Engineer: The surface this nanobody covers is a largely hydrophobic patch of helices and loops on an anti-sigma factor antagonist from unclassified Candidatus Riflebacteria.

The target sequence is: MGATMEVKSQLKDKVNVIQIIGDLDSNSAPAAEAEMAKHIVAGCCIVLDFSGLHYISSAGLRVLLMIGKQLKTVGGRWAFCGLSEETADIMEMTGFSGFFTMYPDLKTALSNLSAKQA

The starting nanobody is: QVQLVETGGGLVQAGGSLRLSCATSGFPSDVLFAGWYRQAPGKERELVASIIIEALINYADSVKGRFTISRDNAKNTISLEMNSLKPDDTAVYYCNIFQNFIGPRDNWGQGTQVTVSS

Co-folded model of the target and the binder:
Amino acid sequence: MGATMEVKSQLKDKVNVIQIIGDLDSNSAPAAEAEMAKHIVAGCCIVLDFSGLHYISSAGLRVLLMIGKQLKTVGGRWAFCGLSEETADIMEMTGFSGFFTMYPDLKTALSNLSAKQA
Amino acid sequence: QVQLVETGGGLVQAGGSLRLSCATSGFPSDVLFAGWYRQAPGKERELVASIIIEALINYADSVKGRFTISRDNAKNTISLEMNSLKPDDTAVYYCNIFQNFIGPRDNWGQGTQVTVSS
């Protein structure tokens, strides 16, 4: 299902904003991983914008974990934003929020990530 | 709908150990989240330990170093090994699983009582 997921990226204030739109599942995970990996360089800053995300499976989550490990290896930083209140509540209930930095929106994520580059 | 049966609770003196087991019916092979929660009288249910996609393990601060969560896919079970038990660990303990972030929020078993005497 190559048409069920789209990745958009743009550079804002030296932060790579990567928006994932649609379903992040076993079919789309390899393409999403490849696109995100393009931005993983020493000292990079990434925001994953989930405002267009409709669904994430265990396969999609494994991609996020792999990207997080790669970022740690190169000293990169990242955060998530744009989660619905319902999804954010589930992530807190499951303890998922303890592994990732989350902000309510892109503006907040950019402000916090830019400030921490010093 | 997954049925959950918790066992292994009981009365134990402070400093003792217990091993809780959670048997699941229809345990999917692609489980995103498995966790243990507890609820003391007059308190809200709280997350104690979780495993996300067999990779991320989270513990509540109050149990770190004392409790160990594990998952056995071959036996369709989730276990919580509790050591160095304290009276504050007294609660009804519940397990839960989600295949994705859209999981059953009200699908709880009967739980198993753990009582730690001083």
């Amino acid at each position: 299902m190559g048409a069920t997921m789209e990745v958009k990226s743009q550079l804002k204030d030296k932060v790579n904003v990567i928006q994932i739109i649609g379903d992040l599942d076993s079919n789309s995970a390899p393409a999403a991983e490849a696109e995100m990996a393009k931005h993983i360089v020493a000292g990079c800053c990434i925001v994953l914008d989930f405002s267009g995300l409709h669904y994430i499976s265990s396969a999609g989550l494994r991609v996020l974990l792999m990207i997080g490990k790669q970022l740690k290896t190169v000293g990169g930083r990242w955060a998530f934003c744009g989660l619905s209140e319902e999804t954010a509540d589930i992530m807190e209930m499951t303890g998922f929020s303890g592994f990732f930095t989350m902000y309510p929106d892109l503006k907040t994520a950019l402000s916090n990530l830019s400030a921490k580059q010093a | 709908q997954v049925q959950l049966v918790e066992t292994g609770g009981g009365l134990v003196q402070a400093g003792g150990s217990l091993r809780l087991s959670c048997a699941t019916s229809g345990f999917p092979s692609d489980v995103l989240f498995a966790g243990w929660y507890r609820q003391a009288p007059g308190k809200e249910r709280e997350l104690v330990a979780s495993i996300i996609i067999e990779a991320l393990i989270n513990y509540a601060d109050s149990v770190k170093g004392r409790f160990t969560i594990s998952r056995d896919n071959a036996k369709n079970t989730i276990s919580l090994e509790m050591n160095s038990l304290k009276p504050d660990d007294t609660a009804v303990y519940y397990c839960n699983i989600f295949q994705n972030f859209i999981g059953p929020r009200d699908n709880w078993g009967q739980g198993t009582q753990v009582t730690v005497s001083s």

Analyst: Every structure and outcome here is computed, and nothing is measured. Numbering runs sequentially along each chain, not by an antibody scheme. Mutations are always in the binder, and each trial is compared with the parent sequence, the best design so far.

Engineer: I53 in CDR2 lies against target S58, L61, R62 and L65, and its backbone hydrogen-bonds to R62. What does I53F do?

Analyst: It ranks lower, and the model cannot place the binder with confidence. The ring may be too bulky for this spot on the helix.

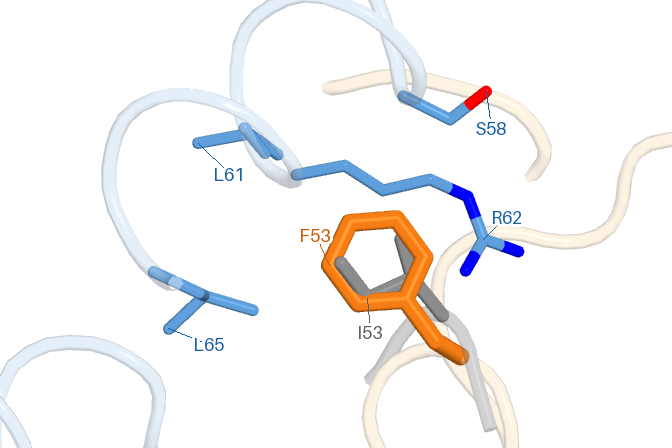
I53F beside target S58, L61, R62 and L65, with the old side chain gray, the new one orange and the target's residues blue. The close-ups each come from a single predicted structure, whose polar contacts are dashed; the description keeps to bonds found in a majority of the models.

Engineer: And L56I, where the CDR2 leucine touches target L65 and F99?

Analyst: The ranking hardly moves, so the parent stays. Isoleucine makes no lasting contact, and binder S50 loses its hydrogen bond to target T94. Binder L32 reaches target S58, perhaps compensating.

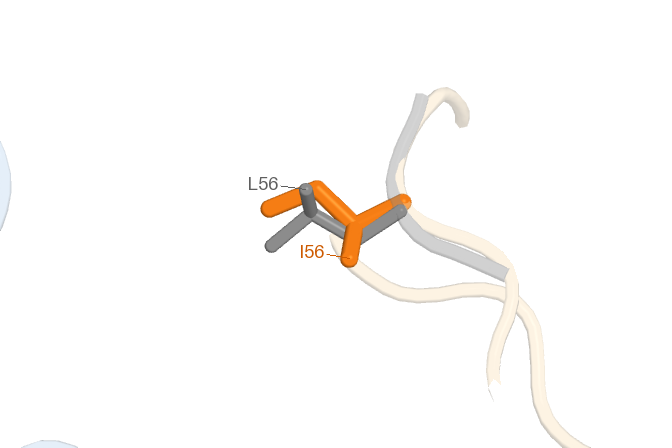
L56I, with no target residue near enough to draw.

Engineer: What about F98I, I102L and G103N together in CDR3? F98 rests on target M93 and T94; the other two have no stable contact.

Analyst: This design is predicted to bind better and becomes the parent. I98 only grazes target I90 and T94, and N103 stays free, but L102 meets target L53, H54 and Y55. That added packing could explain the gain, though no mutation is tested alone.

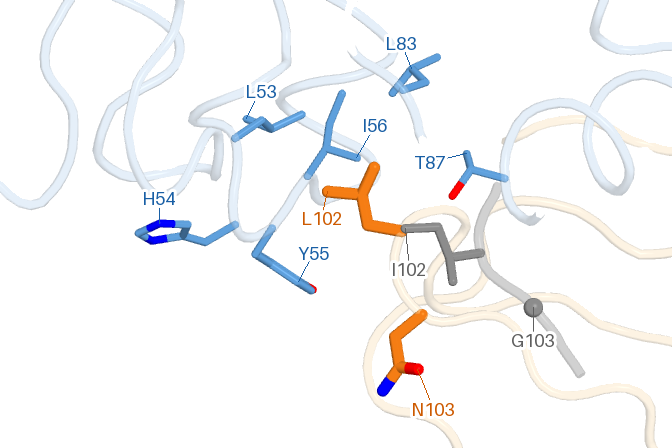
I102L and G103N with target L53, H54, Y55 and I56.

Engineer: Take D30N, I53L and L102D. D30 in CDR1 hydrogen-bonds to target S58, I53 lies on the helix, and L102 has those new contacts.

Analyst: The trio comes out behind in the prediction. The pose shifts, N30 merely brushes target R62, the leucine at 53 keeps only target R62 and L65, and D102 loses hold. With losses at all three sites, blame cannot be assigned.

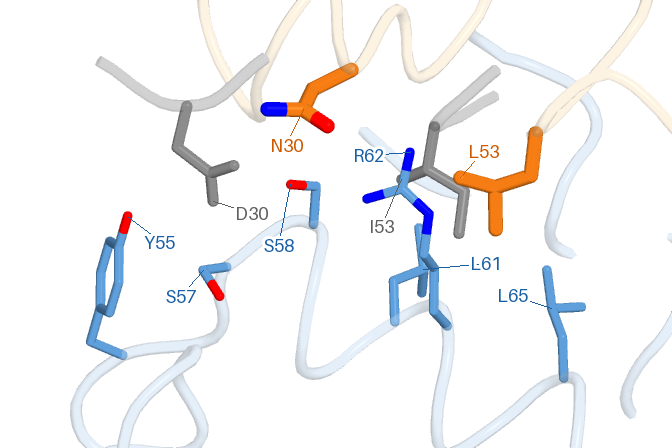
I53L and D30N with target S58, L61, R62 and L65.

Engineer: N58 in CDR2 touches target F99. How does N58L fare?

Analyst: It ranks about level and is not kept. Leucine touches the same ring, so extra hydrophobicity apparently adds little.

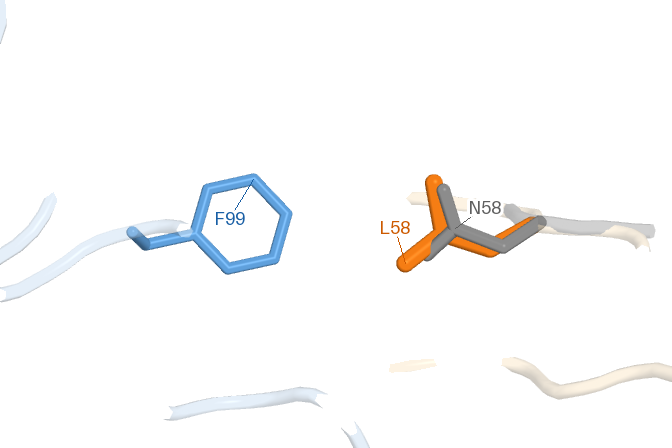
N58L beside target F99.

Engineer: What if I53P replaces the isoleucine spanning target S58 to L65?

Analyst: It is predicted to bind worse. Proline touches only target S58, and binder I52 and L56 leave target F99. The backbone hydrogen bond goes too; proline has no amide hydrogen and may also distort the loop.

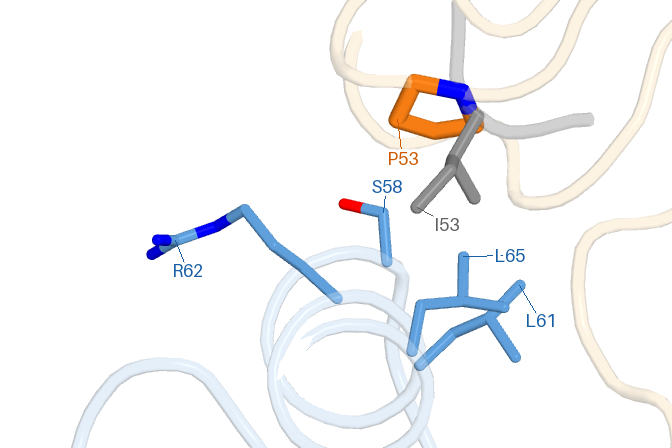
I53P with target S58, L61, R62 and L65.

Engineer: Its neighbor I52 sits against target F96 and F99. What about I52L?

Analyst: That ranks lower. Leucine keeps F96 but loses F99, suggesting that its branching fits less well in this parent.

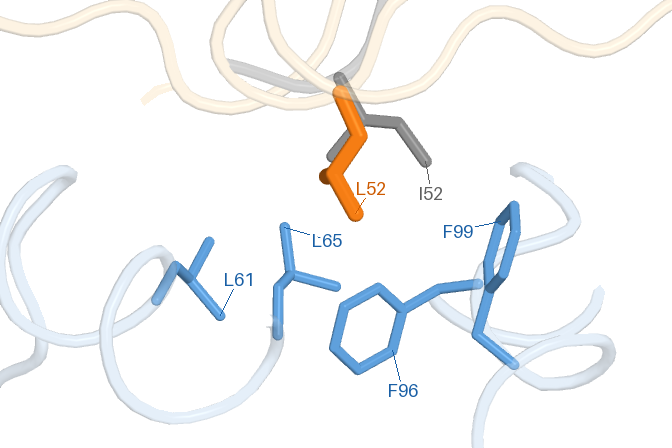
I52L with target L61, L65, F96 and F99.

Engineer: F101 in CDR3 contacts target I90 and M91, with a backbone hydrogen bond to T87. And F101L?

Analyst: The prediction is essentially unchanged, and the parent stays. Leucine keeps the bond and touches target M91 and F96, so another sizeable hydrophobic side chain seems to serve.

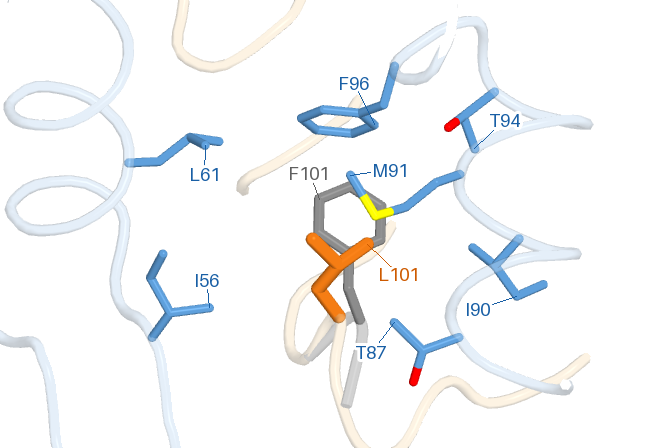
F101L with target T87, I90, M91 and F96.

Engineer: I98 only skims target I90 and T94. What happens with I98E?

Analyst: It falls far behind in the prediction, with no reliable pose. Even a light contact may be a costly place for a charge, if it is shielded from water without a partner.

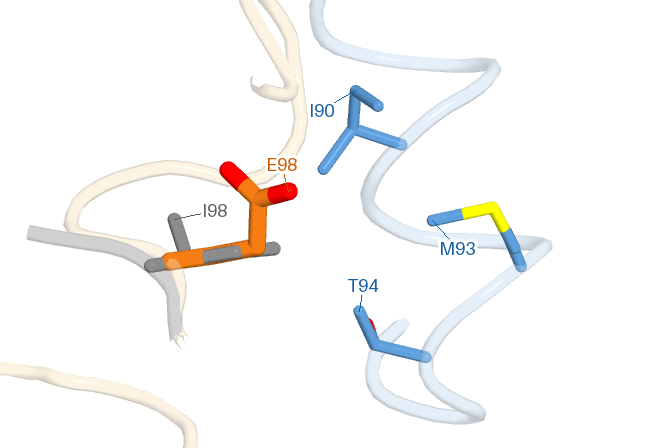
I98E, laid onto the parent's pose, with target I90, M93 and T94.

Engineer: Now I53G, L102D and P104L. I53 covers the helix, L102 meets target L53 to Y55, and P104 in CDR3 touches target E86 and I90.

Analyst: Together they rank lower. G53 has no lasting contact, D102 keeps only target Y55, and L104 only target I90. Binder S50 regains its hydrogen bond, but the combined loss of packing probably outweighs it.

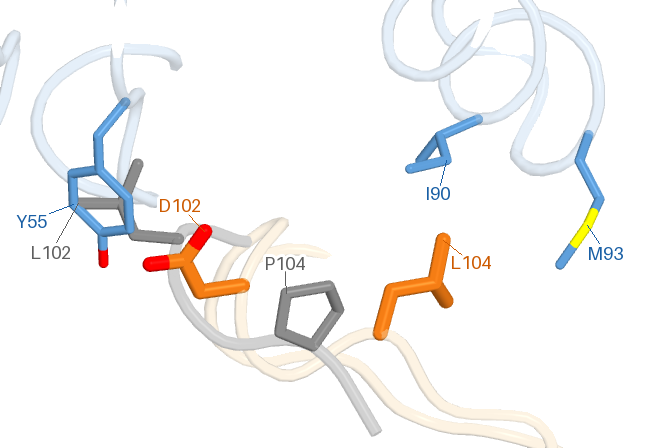
L102D and P104L with target Y55, I90 and M93.

Engineer: In the parent, S50 of CDR2 scarcely reaches target T94. What does S50D give?

Analyst: It is predicted to bind far worse, and no trustworthy pose emerges. Aspartate cannot donate a hydrogen bond as serine can, and its charge probably suits this hydrophobic region poorly.

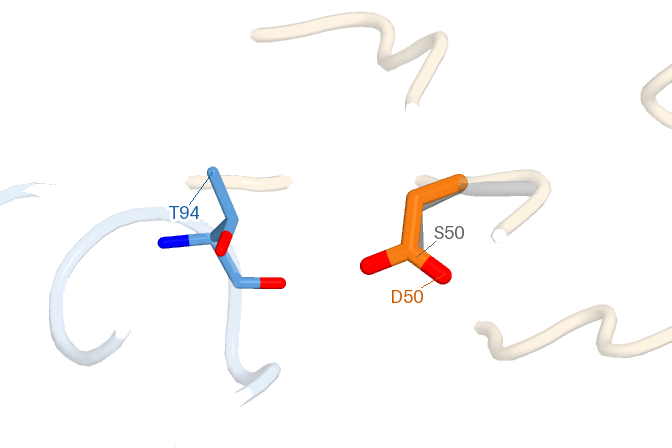
S50D, laid onto the parent's pose, beside target T94.

Engineer: Consider L32I, E54G and L56F. L32 in CDR1 touches target S57 and S58, E54 in CDR2 grazes target R62, and L56 meets target L65 and F99.

Analyst: This set comes out behind in the prediction. I32 contacts target S58 and L61, G54 has no steady partner, and F56 keeps only target L65. Lost contact with R62 or F99 may contribute, but the effects cannot be separated.

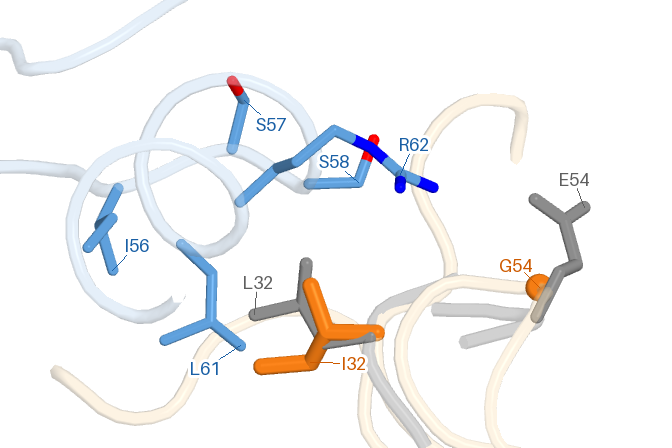
L32I and E54G with target S57, S58, L61 and R62.

Engineer: F33 in CDR1 leans on target T94. How about F33T?

Analyst: It ranks far higher and becomes the parent. Threonine still touches T94, while binder S50 recovers its hydrogen bond to that residue's backbone and binder I98 settles on target I90. The ring may have been crowding the surfaces apart.

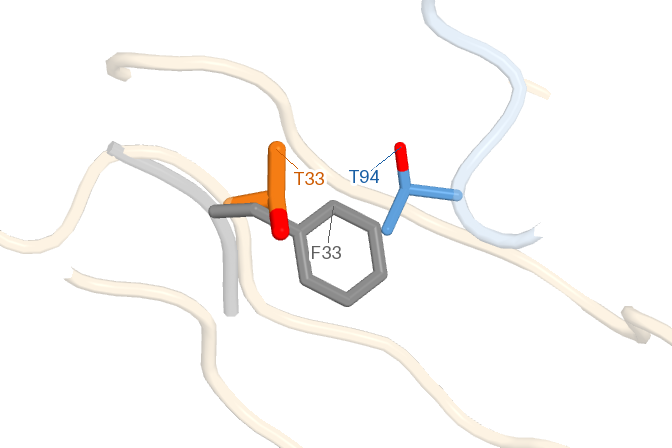
F33T beside target T94.

Engineer: Then L32P, S50D and P104A? L32 touches target S57 and S58, S50 has that bond, and P104 contacts target E86 and I90.

Analyst: The combination is predicted to bind much worse. P32 touches target L61, A104 keeps only target I90, and D50 loses the bond. S50D is a plausible culprit given its earlier result alone, though the others may contribute.

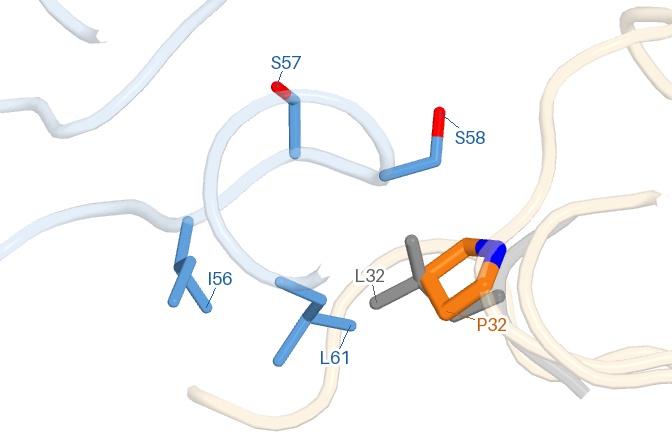
L32P with target I56, S57, S58 and L61.

Engineer: N58 still touches target F99. What does N58L do in this parent?

Analyst: It ranks about the same and is left out. Leucine adds target G95, while binder N100 leaves target Y55. The position seems to accept either residue.

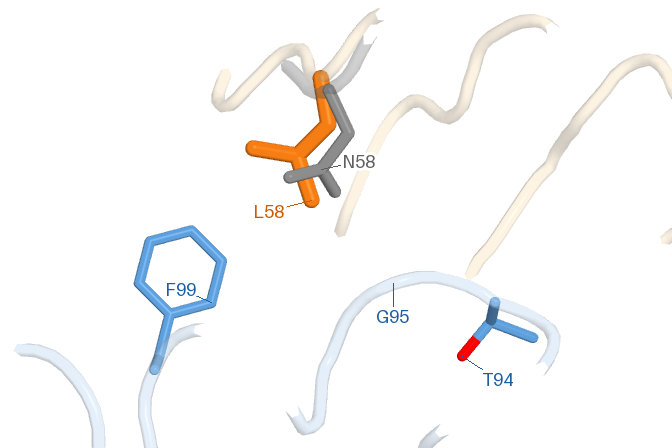
N58L with target T94, G95 and F99.

Engineer: And I52L here, with isoleucine still against target F96 and F99?

Analyst: It comes out ahead in the prediction and is carried forward. L52 contacts target L65, F96 and F100, and binder T33 and S50 also reach F96, although L32 leaves target S57 and S58. This mutation ranked lower before F33T, so the smaller residue at 33 probably lets leucine sit differently.

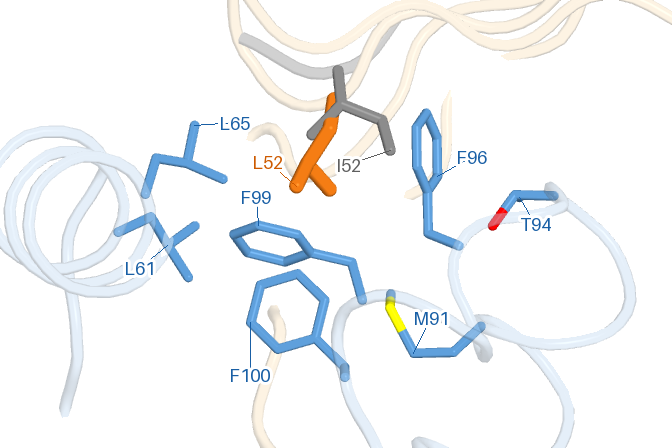
I52L with target L65, F96, F99 and F100.

Engineer: S50 now bonds to the backbone of target T94 and touches F96. What about S50G?

Analyst: It ranks far lower. Glycine makes no stable contact, the pose moves, and binder L52 loses target L65 and F100. Serine's hydroxyl appears to help position CDR2, so being small is not enough.

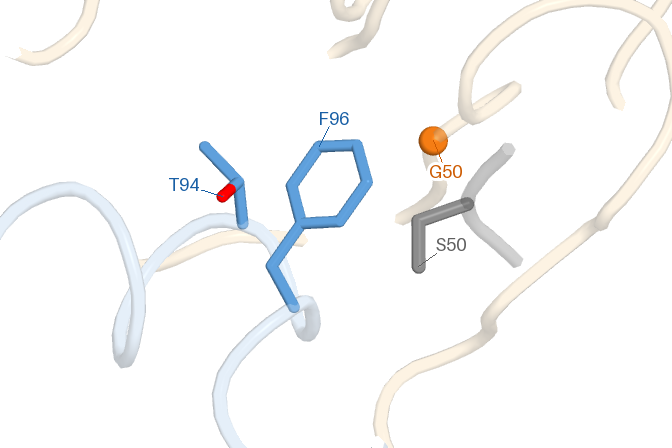
S50G with target T94 and F96.

Engineer: F101 now nestles among target F50, I56, L61, L83, T87 and M102, its backbone bonded to T87. And F101Q?

Analyst: Predicted binding is far worse. Glutamine touches only target Y55, the pose shifts, and binder L102 loses target L53 and H54. Leucine was tolerated in an earlier parent, so the pocket probably needs hydrophobic bulk more than a ring specifically.

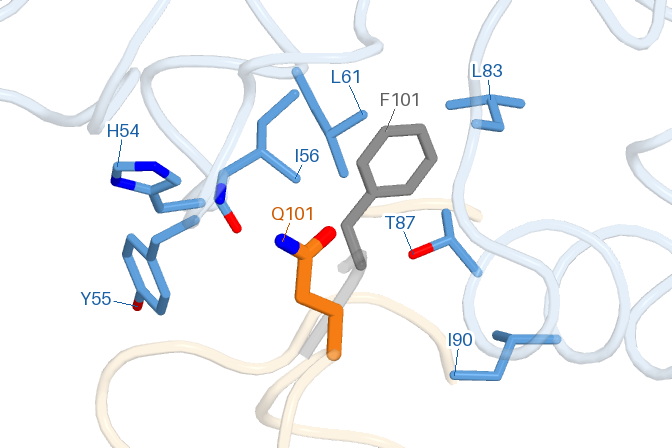
F101Q with target Y55, I56, L61, L83 and T87.

Engineer: What about S50W, L56I and L102M? S50 holds target T94 and F96, L56 touches target L65, F96 and F99, and L102 covers target L53 to I56.

Analyst: They land far behind in the prediction. The pose changes, W50 touches target T94 without the hydrogen bond, and the isoleucine at 56 keeps only target F99. The methionine retains leucine's contacts and adds target L83. Tryptophan's bulk is a likely cause, but this trial does not isolate it.

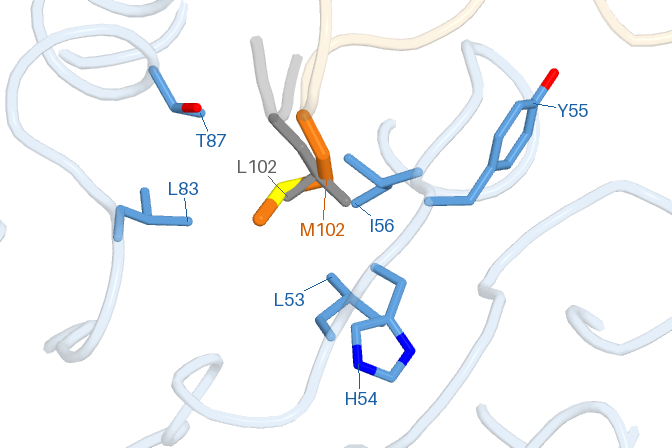
L102M with target L53, H54, Y55, I56 and L83.

Engineer: Which design is best overall?

Analyst: The one carrying F33T, I52L, F98I, I102L and G103N. It is predicted to bind far better than the start, with a confidently modelled interface.

Its sequence is: QVQLVETGGGLVQAGGSLRLSCATSGFPSDVLTAGWYRQAPGKERELVASILIEALINYADSVKGRFTISRDNAKNTISLEMNSLKPDDTAVYYCNIIQNFLNPRDNWGQGTQVTVSS

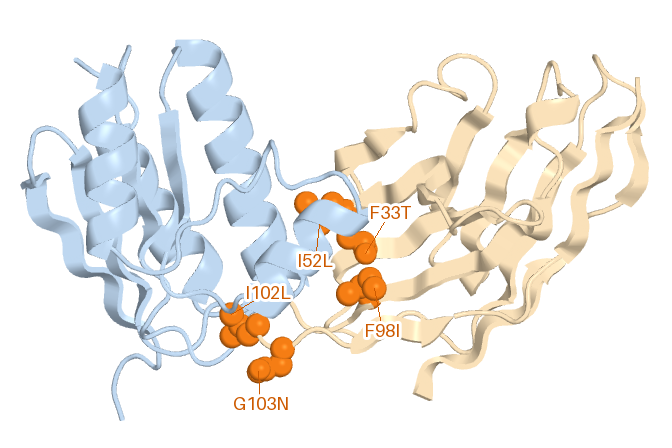
The whole final complex, with the target pale blue, the binder pale orange and side chains that differ from the start as orange spheres.

Engineer: So what does this target want from a binder?

Analyst: The predictions favor hydrophobic packing in two areas. In CDR3, a large nonpolar residue at 101 fills the pocket around target I56, L61 and L83, while L102 covers the adjoining loop. In CDR2, I53 lies along target L61, R62 and L65, and L52 and L56 meet target L65 and F96, with leucine at 52 favored only in the parent carrying T33. Around target T94, the predictions favor small polar residues: threonine at 33, and serine at 50 to bond with the target's backbone.

They argue against acidic residues at binder positions 50 and 98, glycine at 50, glutamine at 101, and phenylalanine or proline at 53. Extra hydrophobicity at 58 brings no predicted gain, and at 33 the smaller side chain is strongly favored over the aromatic ring.